The site on this target, a polymerase nucleotidyl transferase domain-containing protein, poses a problem of mixed chemistry. Lysines and arginines sit close to acidic residues, beside a helical stretch of alanine and leucine, so an antibody has to accommodate both kinds of charge while covering a nonpolar patch. All structures and binding outcomes here come from a prediction model, and none has been measured experimentally.

Target sequence: MYKGWPMIDLREKDRKAICALAASIFPKGAEIWAYGSRVKGTNHDTSDLDLVVRFPEQQSRAEGFSQLADFIEALRDSNIPIIVQVMAWHGIPEHFKTNIQSCYQVLWPVGSDDHG

Starting antibody Fv: VH: EVQLVESGGGLVQPGGSLRLSCAASGFTDDISLMNWVRQAPGKGLEWVGEILTGSFYSTTHYAESVKGRFTISRDDSKNSLYLQMNSLKTEDTAVYYCARDPIYPNKDAQPDDNEFPWGQGTTVTVSS VL: DIVMTQTPLSLSVTPGQPASISCKSSQSRFGRYADTDLNWVLQKPGQSPQRLIYEGSKRDSGVPDRFSGSGSGTDFTLKISRVEAEDVGVYYCMQEGRSLTFGQGTKLEIK

Folding the sequences together gives this model.
């Protein structure tokens, strides 16, 4: 069980599902950040989960858009019971980036006890 | 129909090593979250560790009592889960089970895709 | 760490009578999801564990309707409305989180 960590207010099964989908779609070096009410602690049980994907600097925009589309489709097809809103980092306005950077949590990748 | 079968248990001396296997069959959905759980003689169930796997990335977590000594891995081509146990101690003596957690069934999922199957277990005895 | 505490640890029941098993979680301040992550598992004599109840109250396929789960927050209950001989074994509550956390088990016997 997680101790003392700032947490995304999210069912653990849903967090694991999102991470498994991400690990199947996005390359190493990508990150998914959670922001919004579920990170700030102002959410309710039916609040959207707000995500942004940060792609590796070297990845083409076309690859990133394709992967993002696949991820959104996979989330839609899943049994996750909340709406998951996903954007690409490079596609949002700078003031929005600043707001996200002021209060976010890294949803994926997660820490692993093995580094291999 | 959904089956998990453990193997590789046996008698080993303290400080020794064993590798357990868990073969999975009968699933119609992806098996992304697998667990090892053990049961010492006459005792309750104790979680050993998990592996959460995507196509390019796997994440492992372990109980503190085994961290640094045990390693979980998967071979998706064989639909198999492994537990490498090193530096074994007498307190590691147990029946070891693998189990699958259905974390995100497709909304058109079949009933067996929501199952939480357990294997039959394989016995590890660590004794001088 | 989360600790799951079951009571009673042993239960002897006359066939046809009800049984009730309690499970209490030591849950952190984010424990409001415990009722969606709580499971009940039965281990019959000589067998491997099998899940009976998931998400607090949902029965797995093939589980008789005399089994019911209830509760919320940190307090959960498994009830058997009419105990049968085939119900003997050890019952565990199991909370799914970053790890699987088990209660100590409740041994159910027929009197």
């Amino acid at each position: 069980m997680y101790k003392g960590w700032p947490m995304i207010d999210l069912r653990e099964k849903d967090r694991k599902a999102i991470c498994a989908l991400a690990a199947s779609i996005f390359p190493k070096g990508a990150e998914i950040w959670a922001y919004g009410s579920r990170v700030k602690g102002t959410n309710h049980d039916t609040s959207d989960l707000d995500l942004v994907v940060r792609f590796p600097e070297q990845q083409s925009r076309a690859e990133g858009f394709s992967q993002l589309a696949d991820f959104i489709e996979a989330l839609r097809d899943s049994n996750i019971p909340i709406i998951v809103q996903v954007m690409a980092w490079h596609g949002i306005p700078e003031h929005f980036k600043t707001n996200i950077q002021s209060c976010y949590q890294v949803l994926w990748p997660v820490g692993s006890d093995d580094h291999g | 129909e959904v089956q998990l079968v453990e193997s590789g248990g046996g008698l080993v001396q303290p400080g020794g090593s064993l590798r357990l296997s868990c073969a999975a069959s009968g699933f119609t959905d992806d098996i992304s979250l697998m667990n090892w759980v053990r049961q010492a003689p006459g005792k309750g169930l104790e979680w050993v560790g998990e592996i959460l796997t995507g196509s390019f990335y796997s994440t492992t977590h372990y109980a503190e009592s085994v961290k640094g000594r045990f390693t979980i891995s998967r071979d998706d081509s064989k639909n198999s889960l492994y537990l490498q146990m090193n530096s074994l101690k007498t307190e590691d003596t147990a029946v070891y089970y693998c189990a699958r957690d259905p974390i995100y069934p497709n909304k058109d999922a079949q009933p067996d895709d929501n199952e939480f199957p357990w294997g039959q277990g394989t016995t590890v005895t660590v004794s001088s | 760490d989360i600790v799951m505490t079951q009571t009673p640890l042993s239960l002897s029941v006359t066939p046809g009578q009800p049984a009730s098993i309690s499970c209490k979680s030591s849950q952190s301040r984010f424990g409001r999801y415990a009722d969606t992550d709580l499971n009940w598992v039965l281990q019959k004599p000589g067998q491997s564990p099998q899940r009976l109840i998931y998400e607090g109250s949902k029965r797995d396929s093939g589980v008789p309707d005399r089994f019911s789960g209830s509760g919320s927050g940190t307090d959960f209950t498994l009830k058997i409305s009419r105990v049968e001989a085939e119900d003997v074994g050890v019952y565990y509550c199991m909370q799914e989180g970053r790890s699987l956390t088990f209660g100590q088990g409740t041994k159910l016997e027929i009197k």

Numbering runs sequentially along each chain and follows no antibody scheme. Each variant is compared with the template, meaning the best design so far.

## Variant 1: two acidic substitutions

Changing heavy-chain Lys107 to Asp and light-chain Tyr33 to Glu is predicted to diminish binding. In CDR-L1, the tyrosine hydrogen bonds to target Asp9 and Arg38 and lies against Leu10 and Arg11, whereas glutamate finds no lasting partner. CDR-H3 also loses backbone hydrogen bonds to target Asp77 and Asn79. Both new acids may be repelled by target aspartates, but their effects cannot be separated.

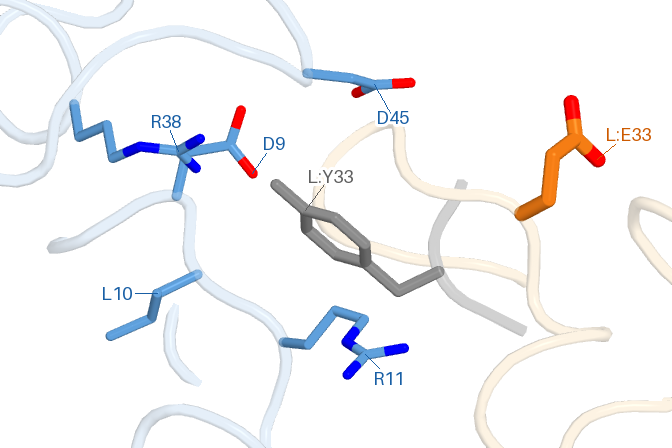
Light-chain Tyr33 (gray) to Glu (orange), with target Asp9, Leu10, Arg11, Arg38 and Asp45 in blue. Here and below, any dashes link polar atoms that lie close in one sampled model; a bond that most other predictions lack is treated as absent in the text.

## Variant 2: heavy-chain 50 and 103

Computed binding goes down with heavy-chain Glu50 to Asp and Ile103 to Gln. The CDR-H2 salt bridge to target Lys16 disappears, probably because aspartate is one carbon shorter. In CDR-H3, isoleucine rests against target Lys16 and Ala17, which the polar glutamine only grazes. Either loss could be responsible.

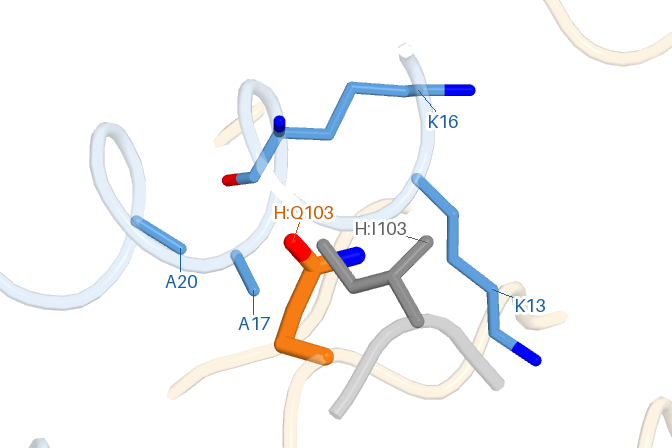
Heavy-chain Ile103 to Gln, with target Lys13, Lys16, Ala17 and Ala20.

## Variant 3: both CDR3 loops

With heavy-chain Pro105 to Ile and light-chain Ser99 to Gln, the design ranks better. Ile105 keeps proline's contacts with target Asn79 and adds a hydrogen bond through its backbone, plausibly because it has the amide hydrogen that proline lacks. Heavy-chain Ile31, Ile103 and Lys107 gain contact with target Ala20, Lys13 and Asp77, respectively. Light-chain position 99 only brushes target Lys16 before and after. Neither change is tested alone, and both enter the template.

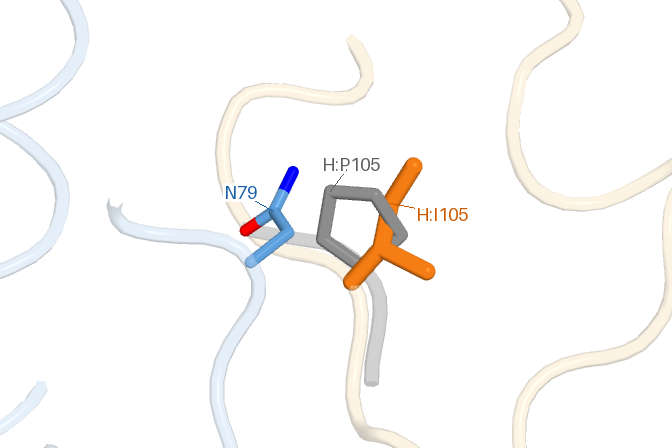
Heavy-chain Pro105 to Ile, with target Asn79.

## Variant 4: heavy-chain 31

Heavy-chain Ile31 to Tyr leaves computed binding about the same. This CDR-H1 isoleucine touches target Ala20 and Leu21, while tyrosine makes no consistent contact, suggesting that the interaction is dispensable. The template keeps Ile31.

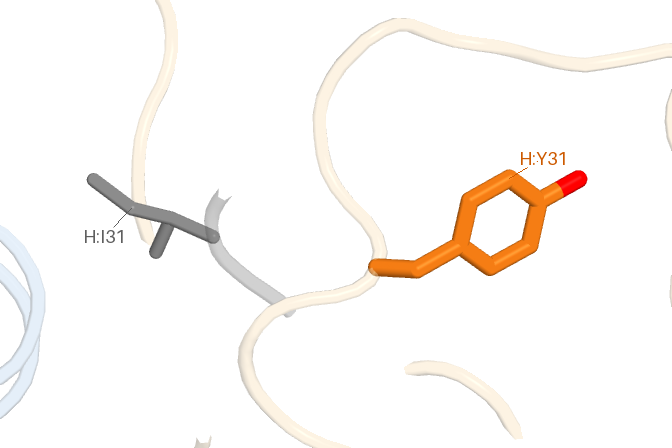
Heavy-chain Ile31 to Tyr, with the old binder overlaid on the new pose and no target residue near enough to draw.

## Variant 5: heavy-chain 52

Heavy-chain Leu52 to Ile gives a poorer predicted binder. Both isomers sit against target Lys16 and Ala20 from CDR-H2, and heavy-chain Phe56 even gains contact with target Phe26. The contacts do not explain the decline.

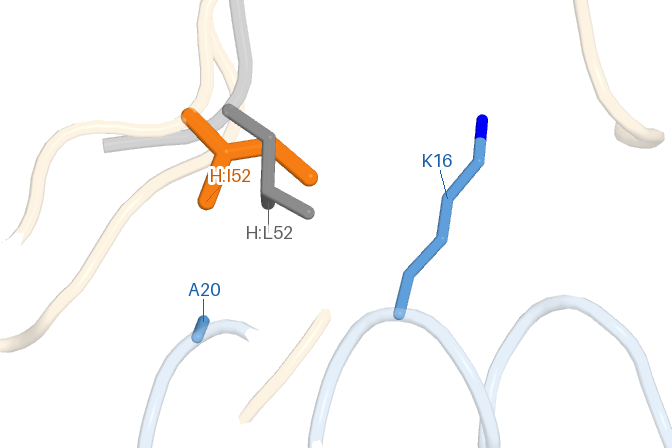
Heavy-chain Leu52 to Ile, with target Lys16 and Ala20.

## Variant 6: two tyrosines

The combination of heavy-chain Tyr57 to Val and light-chain Tyr33 to Gln ranks worse. Tyr57 in CDR-H2 spans target Ala23, Lys28 and Trp108, but valine just reaches Ala23. Gln33 gives up the hydrogen bonds to target Asp9 and Arg38 for a faint contact with Asp45. The antibody also shifts, and heavy-chain Thr59 and Thr60 lose interactions with target Ser112, so one or both rings may help set its position.

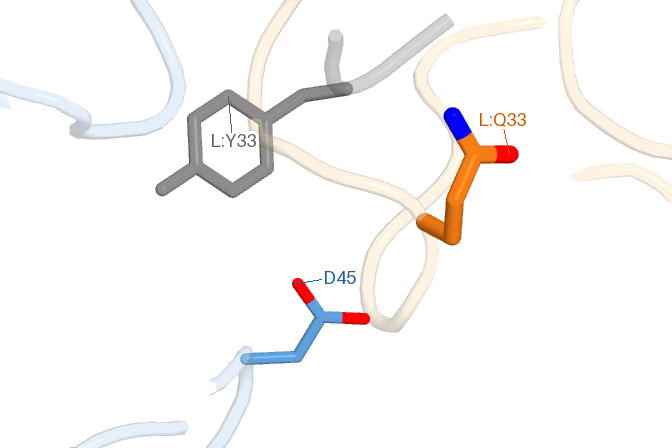
Light-chain Tyr33 to Gln near target Asp45, with the old binder overlaid on the new pose.

## Variant 7: lysine at heavy-chain 33

Heavy-chain Leu33 to Lys is predicted to diminish binding sharply. The CDR-H1 leucine only skims target Lys16, whereas lysine presses against it, bringing two positive charges together. Repulsion is a likely contributor. Heavy-chain Ile103 also loses contact with target Lys13.

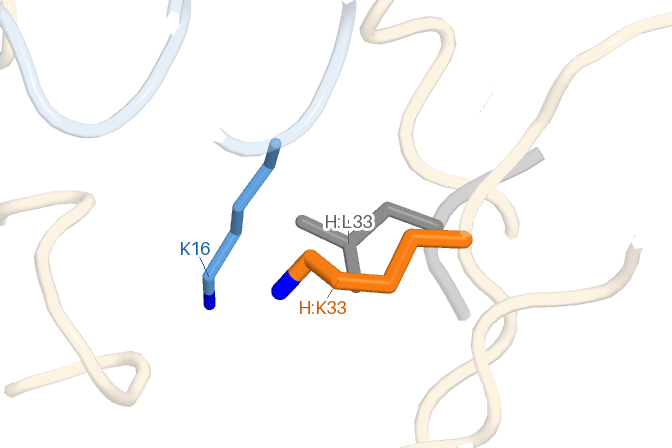
Heavy-chain Leu33 to Lys, with target Lys16.

## Variant 8: heavy-chain 104 and light-chain 29

When heavy-chain Tyr104 to Val is paired with light-chain Arg29 to Leu, computed binding goes down. The CDR-H3 tyrosine covers target Ala17, Leu21 and Ser78, while the smaller valine retains only a trace of contact with Ser78. Nearby, heavy-chain Ile105 loses a hydrogen bond to target Asn79, and heavy-chain Lys107 a salt bridge to target Asp77. In CDR-L1, marginal contacts with target Trp5 and Met7 vanish too, so the cause may lie in either loop.

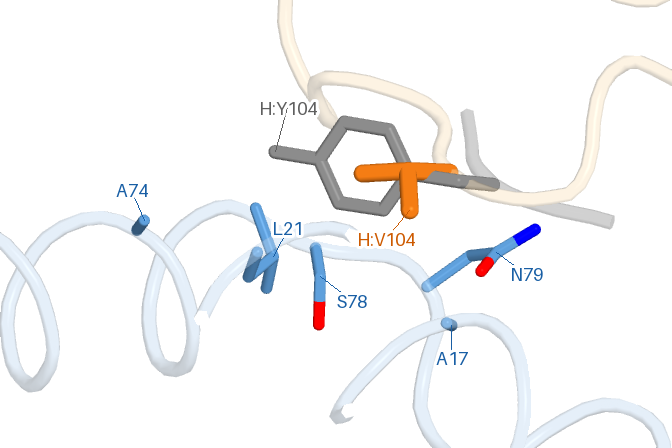
Heavy-chain Tyr104 to Val, with target Ala17, Leu21, Ala74, Ser78 and Asn79.

## Variant 9: heavy-chain 57

Heavy-chain Tyr57 to Gly ranks far worse. With no side chain, this position no longer meets target Ala23, Lys28 or Trp108. Hydrogen bonds also break elsewhere, from heavy-chain Thr60 to target Asp114 and from light-chain Tyr33 to target Asp9. The single change suggests that the ring is an anchor, although glycine's flexibility may add to the cost.

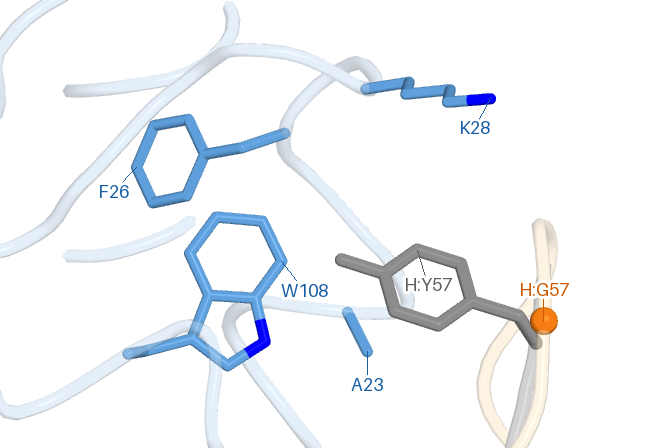
Heavy-chain Tyr57 to Gly, with target Ala23, Phe26, Lys28 and Trp108.

## Variant 10: heavy-chain 103

Heavy-chain Ile103 to Leu is predicted to boost binding. Leucine stays against target Lys16 and Ala17 but releases Lys13, which gains a salt bridge with heavy-chain Asp101 and a hydrogen bond to the backbone of Pro102. The backbone pairing with target Asn79 moves from heavy-chain Ile105 to Tyr104. Moving the side-chain branch outward may let CDR-H3 settle around the lysine, outweighing some lost packing on target Ala20 and Leu21. Leu103 joins the template.

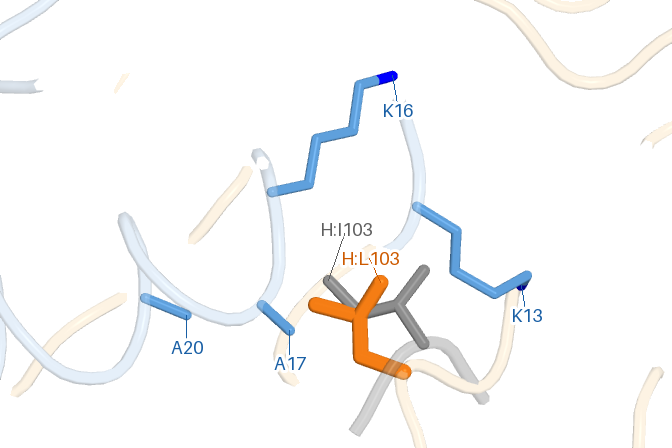
Heavy-chain Ile103 to Leu, with target Lys13, Lys16, Ala17 and Ala20.

## Variant 11: heavy-chain 55

Changing heavy-chain Ser55 to Trp makes a poorer predicted binder. This CDR-H2 position keeps its backbone hydrogen bond and contact with target Ser24, and the large ring finds no new partner. Meanwhile, heavy-chain Lys107 loses hydrogen bonds to target Arg76 and Asp77, perhaps because the extra bulk disturbs the fit at a distance.

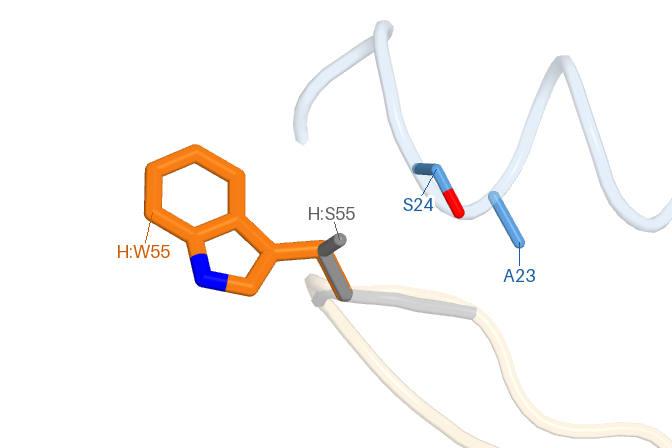
Heavy-chain Ser55 to Trp, with target Ala23 and Ser24.

## Variant 12: light-chain 29 and 96

Computed binding goes down steeply with light-chain Arg29 to Leu and Glu96 to Ser. In the template, Arg29 lies against target Trp5, and Glu96 in CDR-L3 forms a salt bridge with target Lys13. The variant cannot be placed reliably on the target, so its contacts are unknown. Removing the charge pair is a plausible but unproven cause.

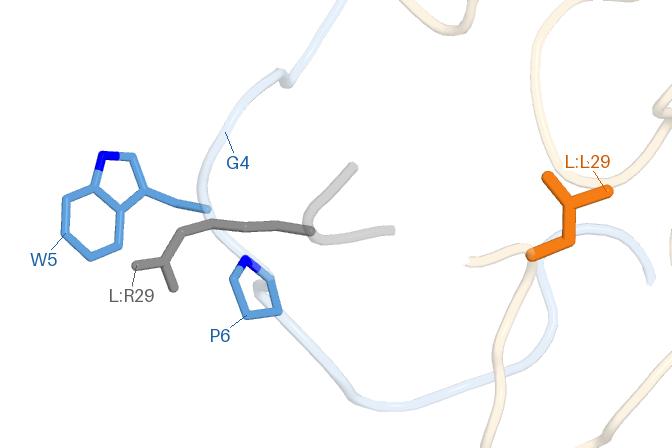
Light-chain Arg29 to Leu, with the variant overlaid on the earlier pose beside target Gly4, Trp5 and Pro6.

## Variant 13: light-chain 98

Light-chain Arg98 to Asn ranks much worse. The CDR-L3 backbone still hydrogen bonds to target Lys16, but the salt bridge to Glu12 and the contact with Tyr2 are gone. Light-chain Arg51 also ends up near the like charge of target Lys13, which loses its bond to heavy-chain Pro102. The penalty may reflect these indirect effects as well as the shorter, neutral side chain.

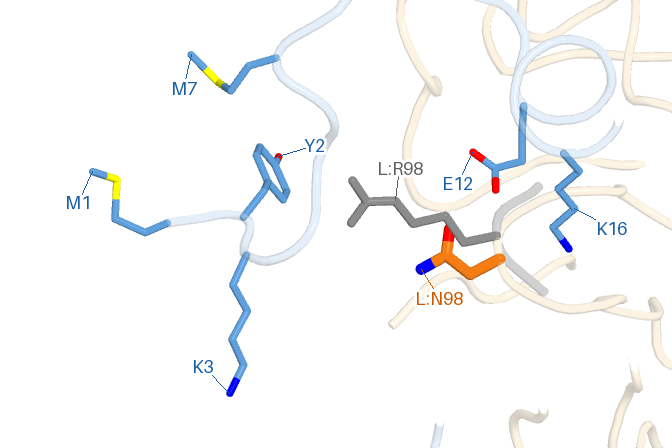
Light-chain Arg98 to Asn, with target residues including Tyr2, Glu12 and Lys16.

## Variant 14: heavy-chain 107 and light-chain 30

Together, heavy-chain Lys107 to Val and light-chain Phe30 to Leu are predicted to diminish binding greatly. Valine preserves the contacts with target Asp77 but loses the hydrogen bond to the Arg76 backbone. In CDR-L1, leucine fails to replace the aromatic contact with target Trp5. Heavy-chain Asp101 and Pro102 also let go of target Lys13. How much each change contributes is unresolved.

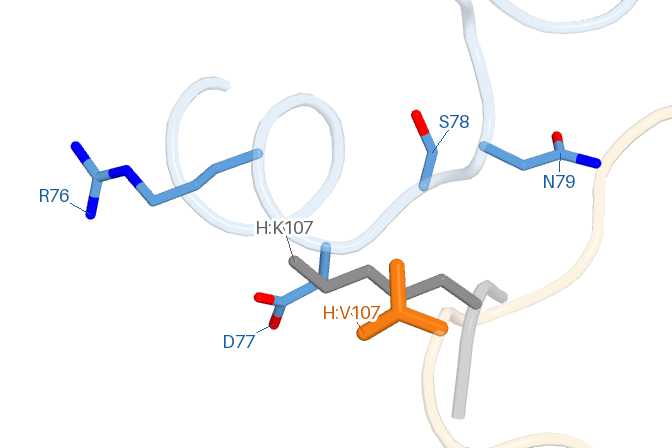
Heavy-chain Lys107 to Val, with target Arg76, Asp77, Ser78 and Asn79.

## Variant 15: heavy-chain 57 and light-chain 32

The variant with heavy-chain Tyr57 to Gly and light-chain Arg32 to Ser is a far poorer predicted binder. Position 57 again loses target Lys28 and Trp108, and the antibody moves on the surface. In CDR-L1, salt bridges to target Asp9 and Asp45 give way to a hydrogen bond with Asp45. Because the glycine alone is very costly in an earlier template, the role of Arg32 remains uncertain.

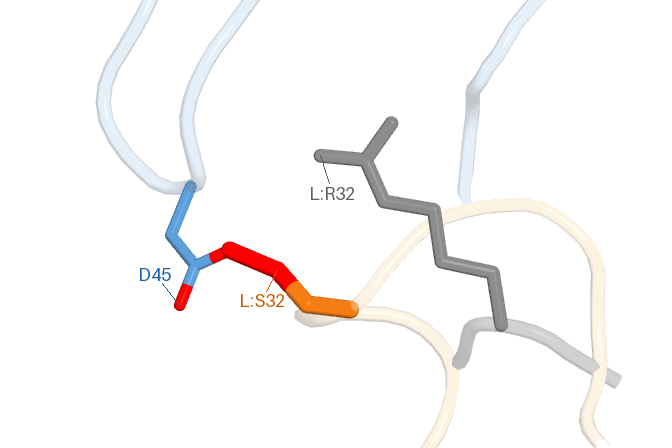
Light-chain Arg32 to Ser near target Asp45, with the old binder overlaid on the new pose.

## Variant 16: glycine at heavy-chain 33

With heavy-chain Leu33 to Gly, computed binding goes down sharply. Only a glancing contact with target Lys16 is removed directly, but heavy-chain Leu52 also parts from that lysine, and heavy-chain Ser55 from target Ser24. Since both lysine and glycine fare badly here, the leucine may be a nonpolar support for the neighbouring loop.

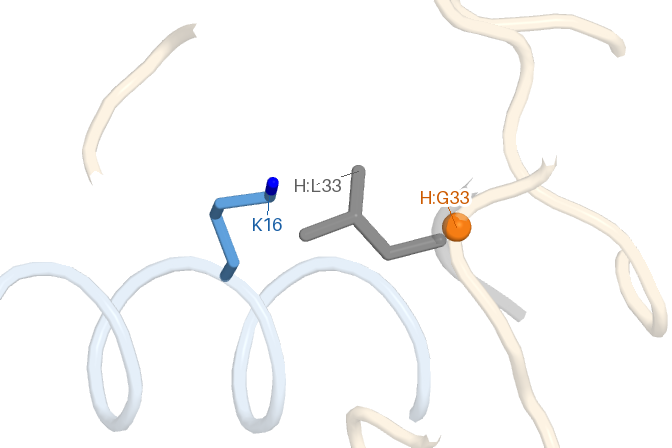
Heavy-chain Leu33 to Gly, with target Lys16.

## Variant 17: light-chain 29 and 98

Light-chain Arg29 to His combined with Arg98 to Ala ranks worse. Histidine does not maintain the contact with target Trp5. Alanine, like asparagine, keeps the backbone bond to target Lys16 while losing Tyr2 and Glu12. Both results fit a preference for arginine at 98, though these shared losses do not explain why this decline is milder.

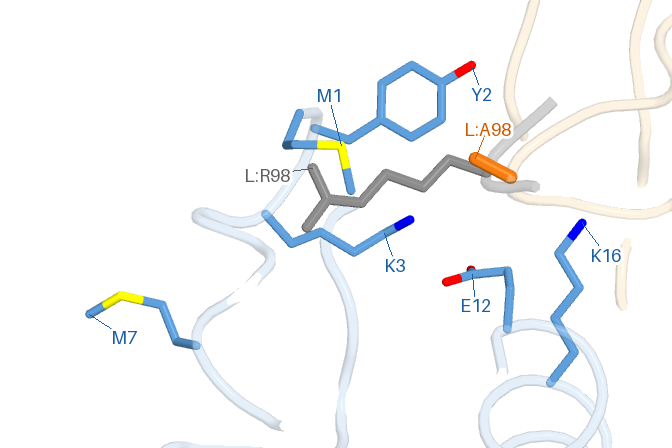
Light-chain Arg98 to Ala, with target residues including Tyr2, Glu12 and Lys16.

## What the predictions favor

The best predicted binder is variant 10, which carries heavy-chain Ile103 to Leu and Pro105 to Ile, plus light-chain Ser99 to Gln. It ranks better than the start, and its interface is modelled with confidence.

Final sequence: VH: EVQLVESGGGLVQPGGSLRLSCAASGFTDDISLMNWVRQAPGKGLEWVGEILTGSFYSTTHYAESVKGRFTISRDDSKNSLYLQMNSLKTEDTAVYYCARDPLYINKDAQPDDNEFPWGQGTTVTVSS VL: DIVMTQTPLSLSVTPGQPASISCKSSQSRFGRYADTDLNWVLQKPGQSPQRLIYEGSKRDSGVPDRFSGSGSGTDFTLKISRVEAEDVGVYYCMQEGRQLTFGQGTKLEIK

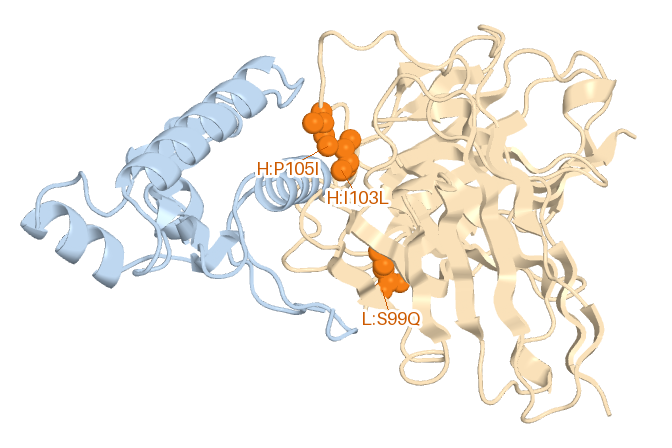
The final complex, with the target pale blue, the binder pale orange and side chains that differ from the start as orange spheres.

The clearest preferences come from single changes. The predictions favor tyrosine at heavy-chain 57 against target Lys28 and Trp108, and arginine at light-chain 98 reaching target Tyr2 and Glu12. Around target Lys16 they favor leucine at heavy-chain 33, 52 and 103, and at the latter two even isoleucine ranks worse.

Paired changes give more tentative support to glutamates at heavy-chain 50 and light-chain 96, facing target Lys16 and Lys13. The same holds for aromatic rings at light-chain 30 and 33 and heavy-chain 104, and for heavy-chain Ile105 and Lys107 in the loop that runs along target Arg76 to Asn79.

The predictions argue against placing a positive charge beside target Lys16, adding tryptophan's bulk at heavy-chain 55, or trimming the aromatic contacts. They also discourage stripping a side chain such as heavy-chain Leu33 just because it makes little direct contact with the target.